How a Two-Helix Binder Meets a WYL Domain-Containing Protein

The target is a WYL domain-containing protein from bacteria, and the sequence shown may be only one domain of it.

Target: MSDQLRRQIEILRLLPRPGLAKSTADILKELEDRGFDTSKRTVERDLKSLKAIFDHVIEQQSKQGDNGRTNYWHLQSLKGLLPETLFNNKDAALALAMLKQQAYNRLPSSVVKRLDSIWQQASKTAESDKNAQKWMQLIKYLPDPMRPESPAIDADVQATIEEALDTGEVLDLVLQTLAGEKEYQKLLPIRLLLQEEILYLLAEYPQAQSLEDSITLLPLHRITRAKTRFDHLESSFEPDLAQAFALGMEDTIKLVIRVSRPLAEALFNRPIGRQQQLMEDTENPDRYIVTTYLDNSPQLKRWLRRRLDEELEIIEPSGLI

The binder is a 63-residue miniprotein with two helices.

Starting binder: MSFEDLFQAFFRNARKLRRLLERVFDERGGRFTEEEAREFRNIMRRLMRILLRIVAEGEKVFG

The predicted pose of the binder on its target:
């Protein structure tokens, strides 16, 4: 990405909401404070270029200042509009329109609401793209009629967690478990993860009694109270490494299973891994041998356990579950 | 990850999505292979995660 693009994105971050305005000189100083080496002329050229692209988003006012006439700049509207204009290219609009199709069936309503203006702009842009319209009609997400409703998240809890993520401050929170309430003190929040319609907090827990509990996933709908401590702790893990650890991701394995005919039909229609092969089992009528390569995940192990003995038998690897 | 990095990641994956769909629909009449179907699902998951991160960071940028 060019230095010009990096600077222009930062300029968009610095523009004030309607009712306030910043001069080009104010914006220059803030860019310099953030480590950009630039000039007032360059910043003004950037602002004019951004205004030409985002004509209804960026407002320019020329006012009489202490040093003659001065250009002042602000946003027309902050809520949702700038993300909408940043996603107005055809590739982004297609991606957003397809995400919208999945969102209504897979995301909590609170998350869907926060994205509403982005969805509407993306759909509007995609309406002029004939290929996008064709592909969206041919690829429809079919909701699972037995899928449970996404659980509600306490709005104050979610706001507190999001603030802690922004500031890097540690959290105290209370999690409702099957066994009762569990208190966590001085959690270091890392990121939010969305998995199977549930929003989780990925966090480091330095006071954990074991290494496996030192990185944890906390479902937000089960958190009943949250408070920041205004303390900071150094993370012991890179965020991507912490995520892999918390999700229990292991290396790719070769899976060989003997499956029933109905399961073989399902796997033929929708493979569970790479390079999947199905062969009839000559020794067991109405059974198939399935060979495939996939990540050894907790999800795989649960999928296997639910089907063990009746629907499948694991030939390789031994001791997987 | 910075707002700039998230934005670049979103556009990169959005372009990958378009190229995949062009290949599937122009070259195979809309029939996904098993690998292409997996790639599609993975791209969509990444796009959703990145979008949610962009919205969270956008509150800092424009708030």
């Amino acid at each position: 990405m060019s230095d010009q693009l990096r600077r222009q994105i930062e300029i968009l971050r610095l523009l004030p909401r309607p009712g306030l305005a910043k001069s080009t000189a104010d914006i220059l100083k803030e860019l310099e404070d953030r480590g950009f080496d630039t000039s007032k002329r360059t910043v003004e050229r950037d602002l004019k270029s951004l205004k030409a692209i985002f004509d209804h988003v960026i407002e320019q006012q020329s006012k009489q200042g202490d040093n003659g006439r001065t250009n002042y700049w602000h946003l027309q509207s902050l809520k949702g509009l700038l993300p909408e204009t940043l996603f107005n290219n055809k590739d982004a609009a297609l991606a957003l329109a397809m995400l919208k199709q999945q969102a209504y069936n897979r995301l909590p309503s609170s998350v869907v609401k926060r994205l509403d203006s982005i969805w509407q702009q993306a759909s509007k842009t995609a309406e002029s793209d004939k290929n996008a319209q064709k592909w969206m009609q041919l690829i429809k997400y079919l909701p699972d009629p037995m899928r449970p409703e996404s659980p509600a998240i306490d709005a104050d809890v979610q706001a507190t967690i999001e603030e802690a993520l922004d500031t890097g401050e540690v959290l105290d929170l209370v999690l409702q478990t099957l066994a009762g309430e569990k208190e966590y003190q001085k959690l270091l929040p890392i990121r939010l993860l969305l998995q199977e319609e549930i929003l989780y907090l990925l966090a480091e827990y330095p006071q954990a009694q074991s290494l496996e509990d030192s990185i944890t996933l906390l479902p937000l709908h089960r958190i009943t109270r949250a408070k920041t401590r205004f303390d900071h702790l150094e993370s012991s893990f890179e965020p991507d490494l912490a995520q892999a650890f918390a999700l229990g991701m292991e290396d790719t394995i070769k899976l060989v299973i003997r499956v029933s005919r109905p399961l073989a039909e399902a796997l033929f229609n929708r493979p569970i891994g790479r390079q999947q092969q199905l062969m009839e089992d000559t020794e067991n009528p109405d059974r198939y041998i399935v060979t495939t390569y996939l990540d050894n995940s907790p999800q795989l192990k649960r999928w296997l356990r639910r089907r063990l003995d009746e629907e499948l038998e694991i030939i390789e690897p031994s001791g997987l579950i | 990850m910075s707002f700039e990095d998230l934005f670049q990641a979103f556009f990169r994956n959005a372009r990958k999505l378009r190229r995949l769909l062009e290949r599937v629909f122009d070259e195979r009449g809309g029939r996904f292979t098993e690998e292409e179907a997996r790639e599609f699902r993975n791209i969509m998951r990444r796009l959703m995660r990145i979008l949610l991160r962009i919205v969270a960071e956008g509150e800092k940028v424009f708030g």

The structures and the rankings below are all computed; nobody has measured binding. "Ranks higher" means only that a variant is predicted to make a better interface than the baseline, the best design so far.

The site on the target is mostly helical and largely greasy, with charged residues around it. In the starting model, binder helix 1 sets Phe10, Leu17, Leu21 and Phe25 against the target's Ala95, Leu96, Met98 and Trp135. Arg18, also on helix 1, meets the target's Asp91 and Asp129. Helix 2 brings Leu47, Met48 and Leu51 to the target's Leu99, Ala103, Leu115 and Trp119, and near its end Phe62 reaches the target's Leu12, Leu82 and Pro83.

1. Q: What happens when helix 1 takes the mutations Q8R and R18L, and the last residue takes G63R? A: The variant ranks far lower, so the starting design remains the baseline. Before the change, binder Arg18 forms salt bridges with the target's Asp91 and Asp129, bonds to the backbone of Lys90 and lies along Leu94 and Trp135. Leucine has no charge to offer those acids, which may be part of the trouble. The model settles on no reliable placement for this variant, so its new contacts can't be read, and the three mutations can't be separated.

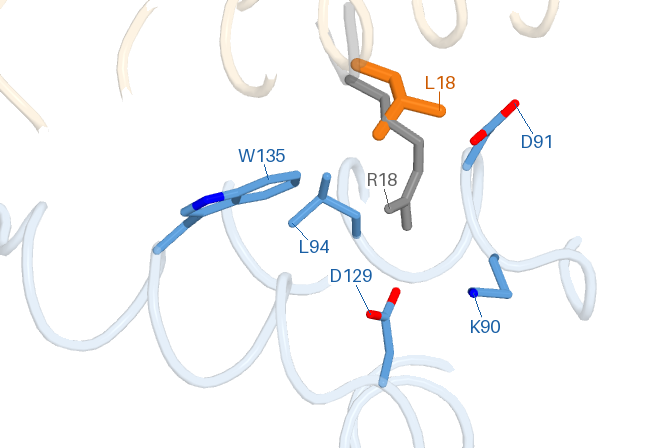
Binder mutation R18L, with the old side chain in gray, the new one in orange and the target's Lys90, Asp91, Leu94, Asp129 and Trp135 in blue. Here and below, any dashes link polar atoms that lie close in one sampled model; the text counts only contacts that most of the models share.

2. Q: Can L17Y on helix 1, with R38K and E59M on helix 2, improve the fit? A: This one ranks higher, and all three mutations pass into the baseline. Leu17 touches only the target's Ala95, while Tyr17 reaches Leu94, Ala95 and Met98. Glu59 gives up a salt bridge with the target's Arg114, and also a repulsive neighbor, Glu162; Met59 rests against Arg114 instead. Residue 38 has no lasting contact either way. The larger ring at 17 plausibly helps by covering more greasy surface, but the whole binder also shifts, so the credit stays shared.

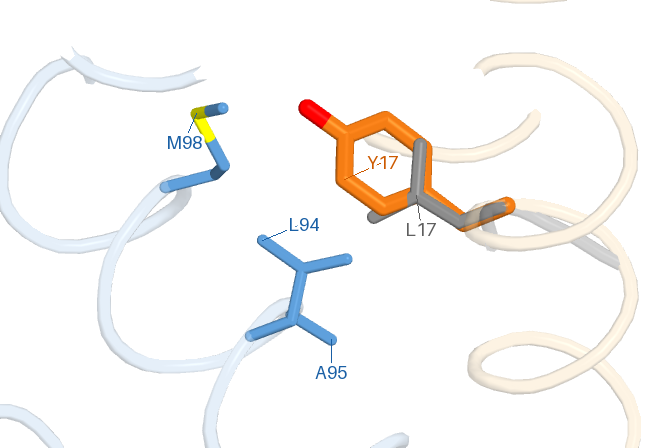
Binder mutation L17Y beside the target's Leu94, Ala95 and Met98.

3. Q: What do A14S on helix 1 and L51F and G58S on helix 2 do together? A: The variant ranks higher again and becomes the baseline. Phe51 keeps Leu51's contacts with the target's Leu96 and Leu115 and adds Leu82 and Trp119. An aromatic ring suits such greasy company, a likely but unproven reason for the gain. Ser14 stays against Asp91, as Ala14 did, and Ser58 only grazes Phe54, Leu81 and Leu82.

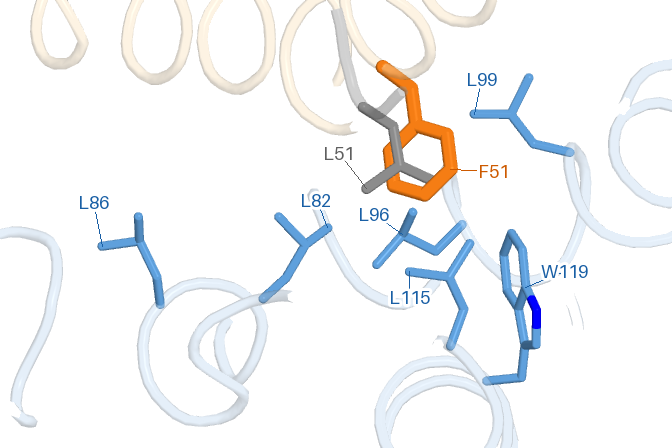
Binder mutation L51F among the target's Leu82, Leu86, Leu96, Leu99, Leu115 and Trp119.

4. Q: Position 17 now holds a tyrosine. What if Y17F removes its hydroxyl, while R45A trims helix 2? A: Higher is where this variant ranks, and both mutations are carried forward. Phe17 covers the same target residues as Tyr17, Leu94 and Met98. Arg45 sits near the target's Arg147, a like charge, and Ala45 touches nothing steadily. Losing that repulsion may help, as may a less polar ring at 17, but the two changes are never tested apart.

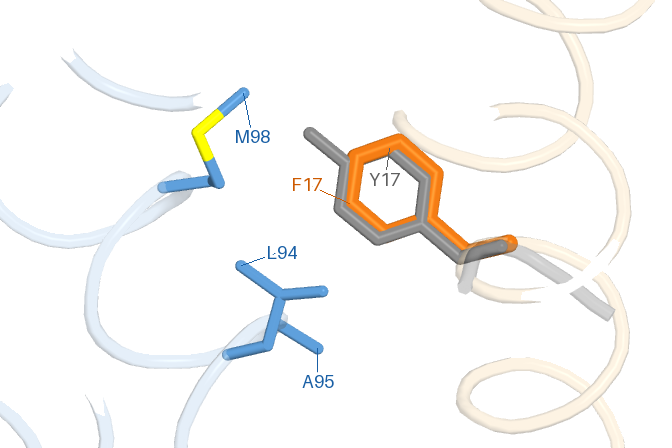
Binder mutation Y17F near the target's Leu94, Ala95 and Met98.

5. Q: How does the interface take new charges, with L6K on helix 1 and L52E and M59R on helix 2? A: Badly: the variant ranks far lower, and the baseline stands. Leu52 packs against the target's Leu107 and Glu197; Glu52 drops both and makes a salt bridge with Arg106. Arg59 still covers Leu81 and adds Val111, while residue 6 merely brushes Leu5 before and after. Putting charge where greasy side chains sat is a reasonable suspect, though no single mutation can be blamed.

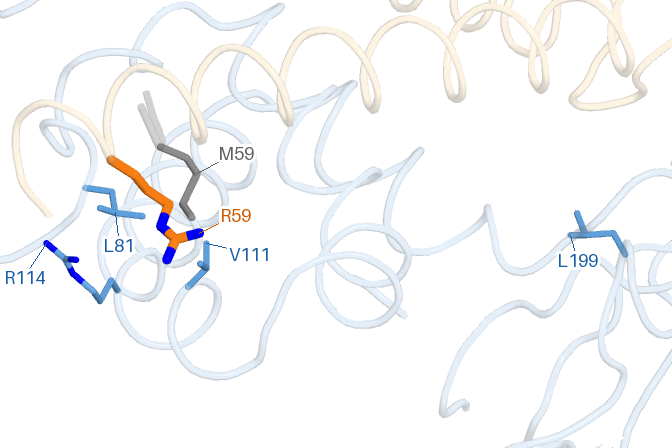
Binder mutation M59R near the target's Leu81, Val111, Arg114 and Leu199.

6. Q: Does it matter if helix 1 takes F11Y and R15E while helix 2 takes A37F? A: Hardly; the variant ranks level with the baseline, which is kept. Tyr11 loses packing on the target's Leu86 and Asn89, holds on to Ala92 and gains a side-chain hydrogen bond to the backbone of Leu86. That trade may roughly balance. Residue 15 only skims Asp91 with either charge, and Phe37 lightly meets Pro143 and Pro145.

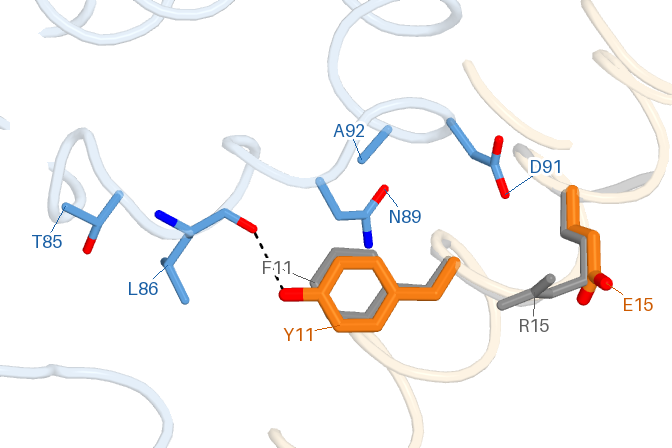
Binder mutations F11Y and R15E near the target's Thr85, Leu86, Asn89, Asp91 and Ala92.

7. Q: And if F11Y comes with R15K, which keeps the positive charge? A: Again the ranking is about even, and the baseline doesn't change. This time Tyr11 packs only on the target's Ala92, without the hydrogen bond to Leu86. Lys15 grazes Asp91 just as Arg15 does. Residue 15 makes so little contact that its identity may simply matter little here.

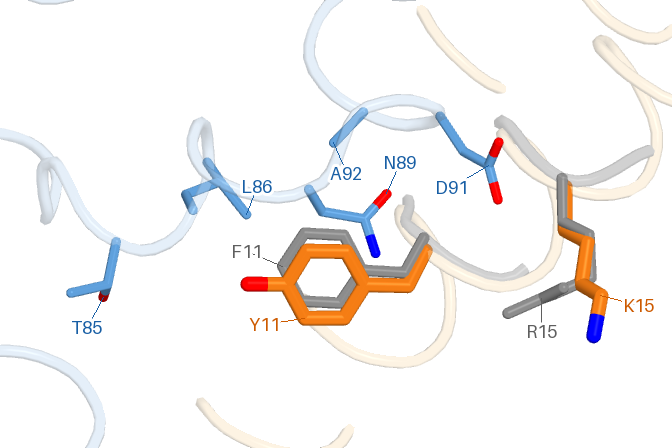
Binder mutations F11Y and R15K beside the target's Thr85, Leu86, Asn89, Asp91 and Ala92.

8. Q: Would more bulk on helix 2, through M48W and E57F, pay off alongside L6A on helix 1? A: No, the variant ranks lower and is set aside. Yet Trp48 keeps Met48's contacts with the target's Leu99, Gln102 and Ala103, adds Arg106 and Leu107, and hydrogen-bonds to Glu197. Phe57 gains Ile9 beside Leu5. Elsewhere, binder Met1 loses its backbone bond with the target's Leu5, and Met44 leaves Tyr141. The contacts don't clearly explain the drop; a longer contact list is no guarantee.

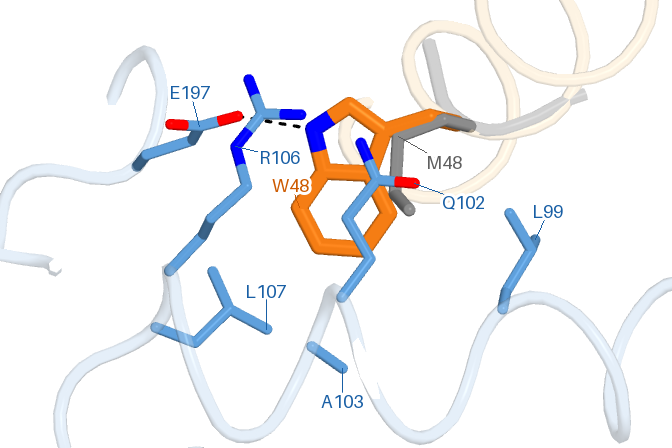
Binder mutation M48W among the target's Leu99, Gln102, Ala103, Arg106, Leu107 and Glu197.

9. Q: What follows from M1H at the binder's start, with F40S and L52M on helix 2? A: Little changes: the ranking is about the same, and the baseline holds. His1 retains the backbone bond with the target's Leu5. Ser40 exchanges Phe40's packing on Met98 and Ile139 for contact and a hydrogen bond with Tyr141. Met52 keeps Leu107 and Glu197 and adds Arg106. One greasy side chain replacing another at 52 is a mild change, which fits the result.

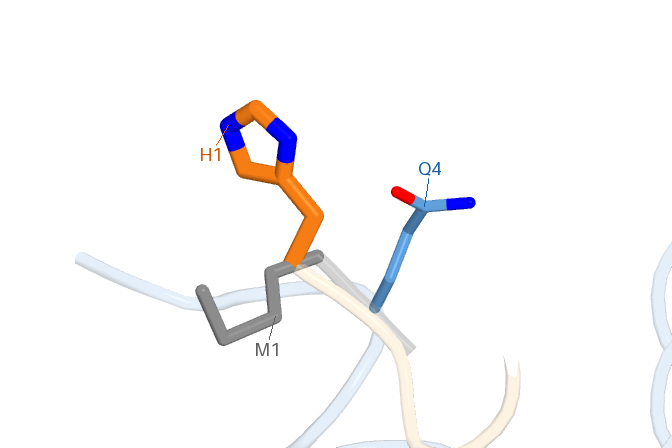
Binder mutation M1H near the target's Gln4.

10. Q: Can a tyrosine stand in for the arginine of helix 1, in R18Y, when S2E and A56L come too? A: The variant ranks far lower, leaving the baseline in place. Tyr18 still touches the target's Lys90, Asp91, Leu94, Asp129 and Trp135, and hydrogen-bonds to Asp129 and Asn131. What it cannot do is form Arg18's salt bridges with the two acids, a likely cost. Glu2 gains a salt bridge with the target's Arg45 but sits near the like-charged Asp46, and Leu56 loses Ala56's contact with Leu194. These may contribute too.

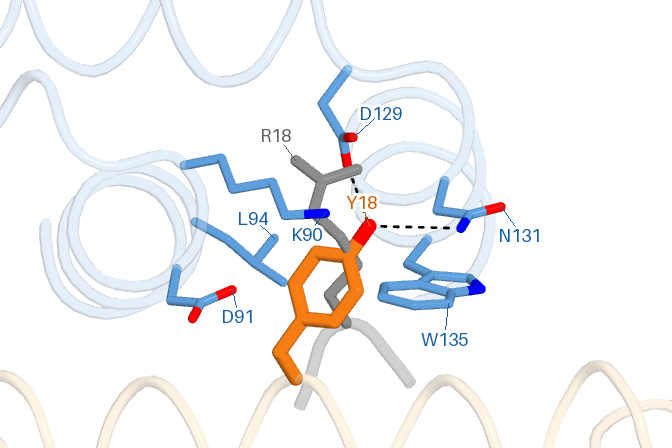
Binder mutation R18Y near the target's Lys90, Asp91, Leu94, Asp129, Asn131 and Trp135.

11. Q: What if F3K puts a charge at the start of helix 1, while V55L and M59I reshape helix 2? A: The ranking falls far lower, and the baseline survives. Phe3 packs on the target's Leu5, Gln8, Ile9, Leu12, Leu50 and Phe54; Lys3 has no steady contact at all. Leu55 adds Leu107 to Leu115, and Ile59 trades Leu81 for Leu78. A charged lysine is a poor match for that greasy pocket, probably a large part of the loss, though the binder also shifts.

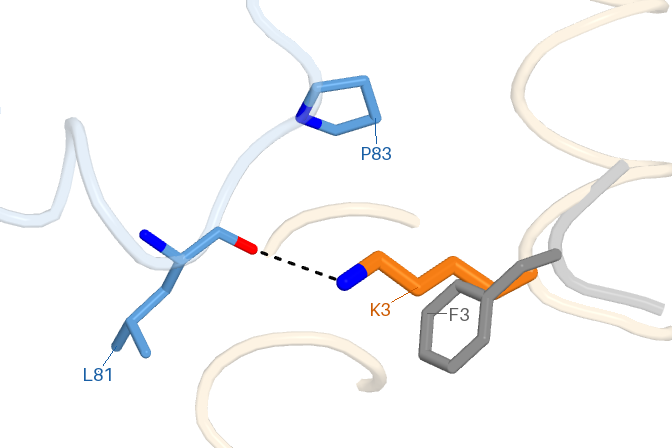
Binder mutation F3K with the target's Leu81 and Pro83.

12. Q: How do F11Y and S14A on helix 1 fare with S58A on helix 2? A: About the same as the baseline, which stays put. Tyr11 again gives up packing on the target's Leu86 and Asn89 for a hydrogen bond to the backbone of Leu86. Ala14 rests on Asp91 just as Ser14 does, and Ala58 settles more firmly on Leu81 and Leu82. With such small changes in size, a flat result is unsurprising.

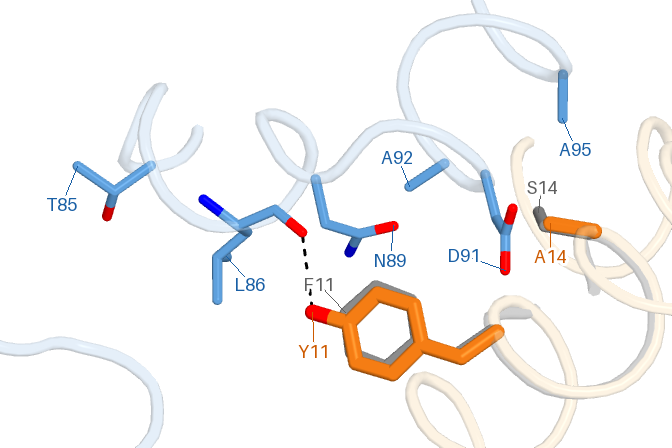
Binder mutations F11Y and S14A near the target's Thr85, Leu86, Asn89, Asp91, Ala92 and Ala95.

13. Q: What is the effect of F7S on helix 1 combined with M48L on helix 2? A: The variant ranks far lower, so neither mutation is kept. Phe7 packs on the target's Ile53, Pro83 and Leu86, whereas Ser7 scarcely meets Pro83. Leu48 keeps all of Met48's contacts and adds Arg106. Suspicion therefore falls on the small, polar serine, but the pose moves as well, and Phe3 loses its contact with Leu5 and its backbone bond to Gln8.

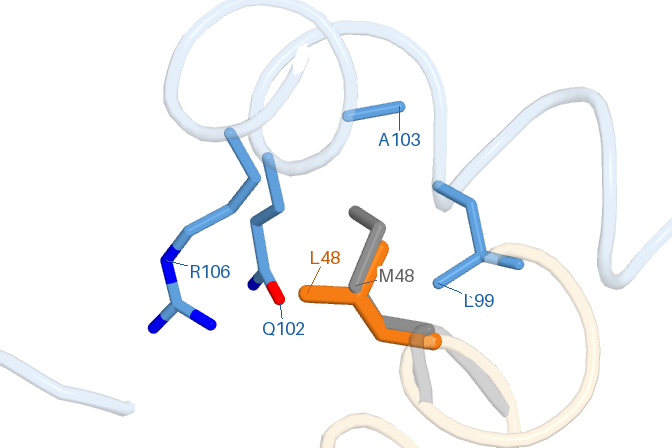
Binder mutation M48L beside the target's Leu99, Gln102, Ala103 and Arg106.

14. Q: If F11Y and S14A return, now with M59L on helix 2, does the ranking move? A: Not noticeably, and the baseline remains. Tyr11 packs on the target's Leu86 and Ala92 and bonds to the backbone of Leu86; Ala14 stays on Asp91. Leu59 keeps Met59's contact with Leu81 and adds Leu194. Leucine and methionine are both greasy and similar in size, which may be why the swap is tolerated.

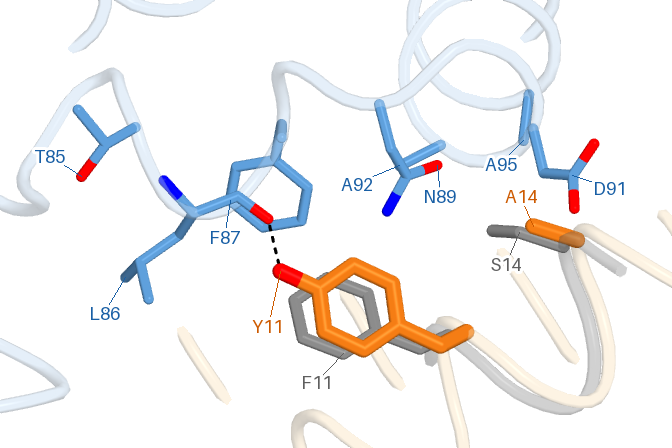
Binder mutations F11Y and S14A near the target's Thr85, Leu86, Phe87, Asn89, Asp91, Ala92 and Ala95.

15. Q: What do the mutations E22D on helix 1 and K60Y near the end of helix 2 bring? A: A lower ranking, and no change of baseline. Asp22 still packs on the target's Trp135. Tyr60 keeps Ile9 and packs on Arg13, but the backbone bond from residue 60 to Arg13 disappears. Phe25 and Phe32 also lose Ile139. Those losses may matter, but the contacts don't say which mutation causes them.

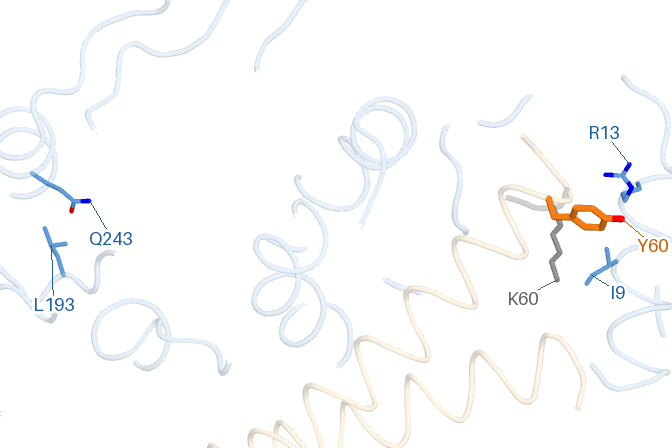
Binder mutation K60Y near the target's Ile9, Arg13, Leu193 and Gln243.

16. Q: Finally, can other greasy side chains replace three phenylalanines, through F3M and F11L on helix 1 and F40W on helix 2? A: The variant ranks far lower, and the baseline is untouched. Met3 makes none of Phe3's steady contacts. Leu11 keeps the target's Asn89 but loses Leu86 and Ala92, and Trp40 only grazes Gln102, Ile139 and Tyr141. Being greasy is apparently not enough; the aromatic rings may be what this surface needs, though the pose shifts and the three effects are mixed.

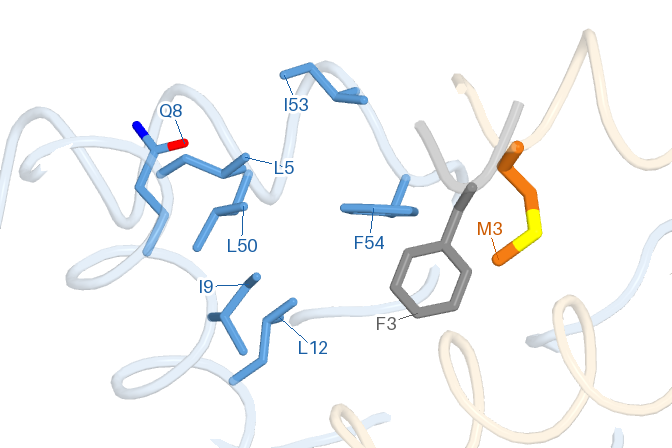
Binder mutation F3M among the target's Leu5, Gln8, Ile9, Leu12, Leu50, Ile53 and Phe54.

The best design overall is the variant from question 4, predicted to rank far higher than the start. It carries A14S, L17F, R38K, R45A, L51F, G58S and E59M.

Final binder: MSFEDLFQAFFRNSRKFRRLLERVFDERGGRFTEEEAKEFRNIMARLMRIFLRIVAESMKVFG

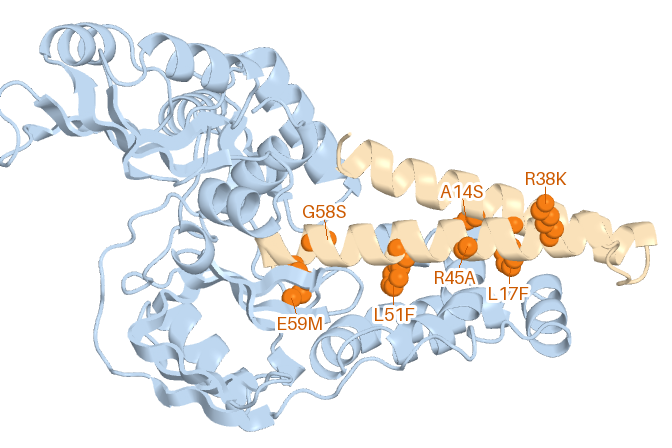
The whole final complex, with the target in pale blue, the binder in pale orange and the side chains that differ from the start as orange spheres.

What does this target want from a binder? The predictions favor aromatic rings on helix 1. Phe3 belongs among the target's Leu5, Ile9, Leu12 and Leu50, and Phe7 against Ile53, Pro83 and Leu86; every variant that replaces either ranks far lower, always with other mutations present. At position 17, an aromatic ring over Leu94 and Met98 appears in both variants that rank higher after changing it. Position 11 accepts phenylalanine or tyrosine equally.

Position 18 calls for arginine, whose positive charge answers Asp91 and Asp129. Leucine and tyrosine there both come with far lower rankings, again in company.

On helix 2, the predictions favor phenylalanine at 51, and a greasy side chain at 52, where methionine does as well as leucine. Methionine or leucine suits 59, while arginine and isoleucine appear there only in variants that fall far behind. Position 48 seems content with methionine; tryptophan adds contacts without a better ranking.

Avoid, then, placing charge or a small polar group where a greasy side chain is buried, and avoid giving up the arginine that meets the acids. Positions 14 and 15 seem forgiving. Since most mutations travel in groups, these remain predicted preferences, best tested one at a time.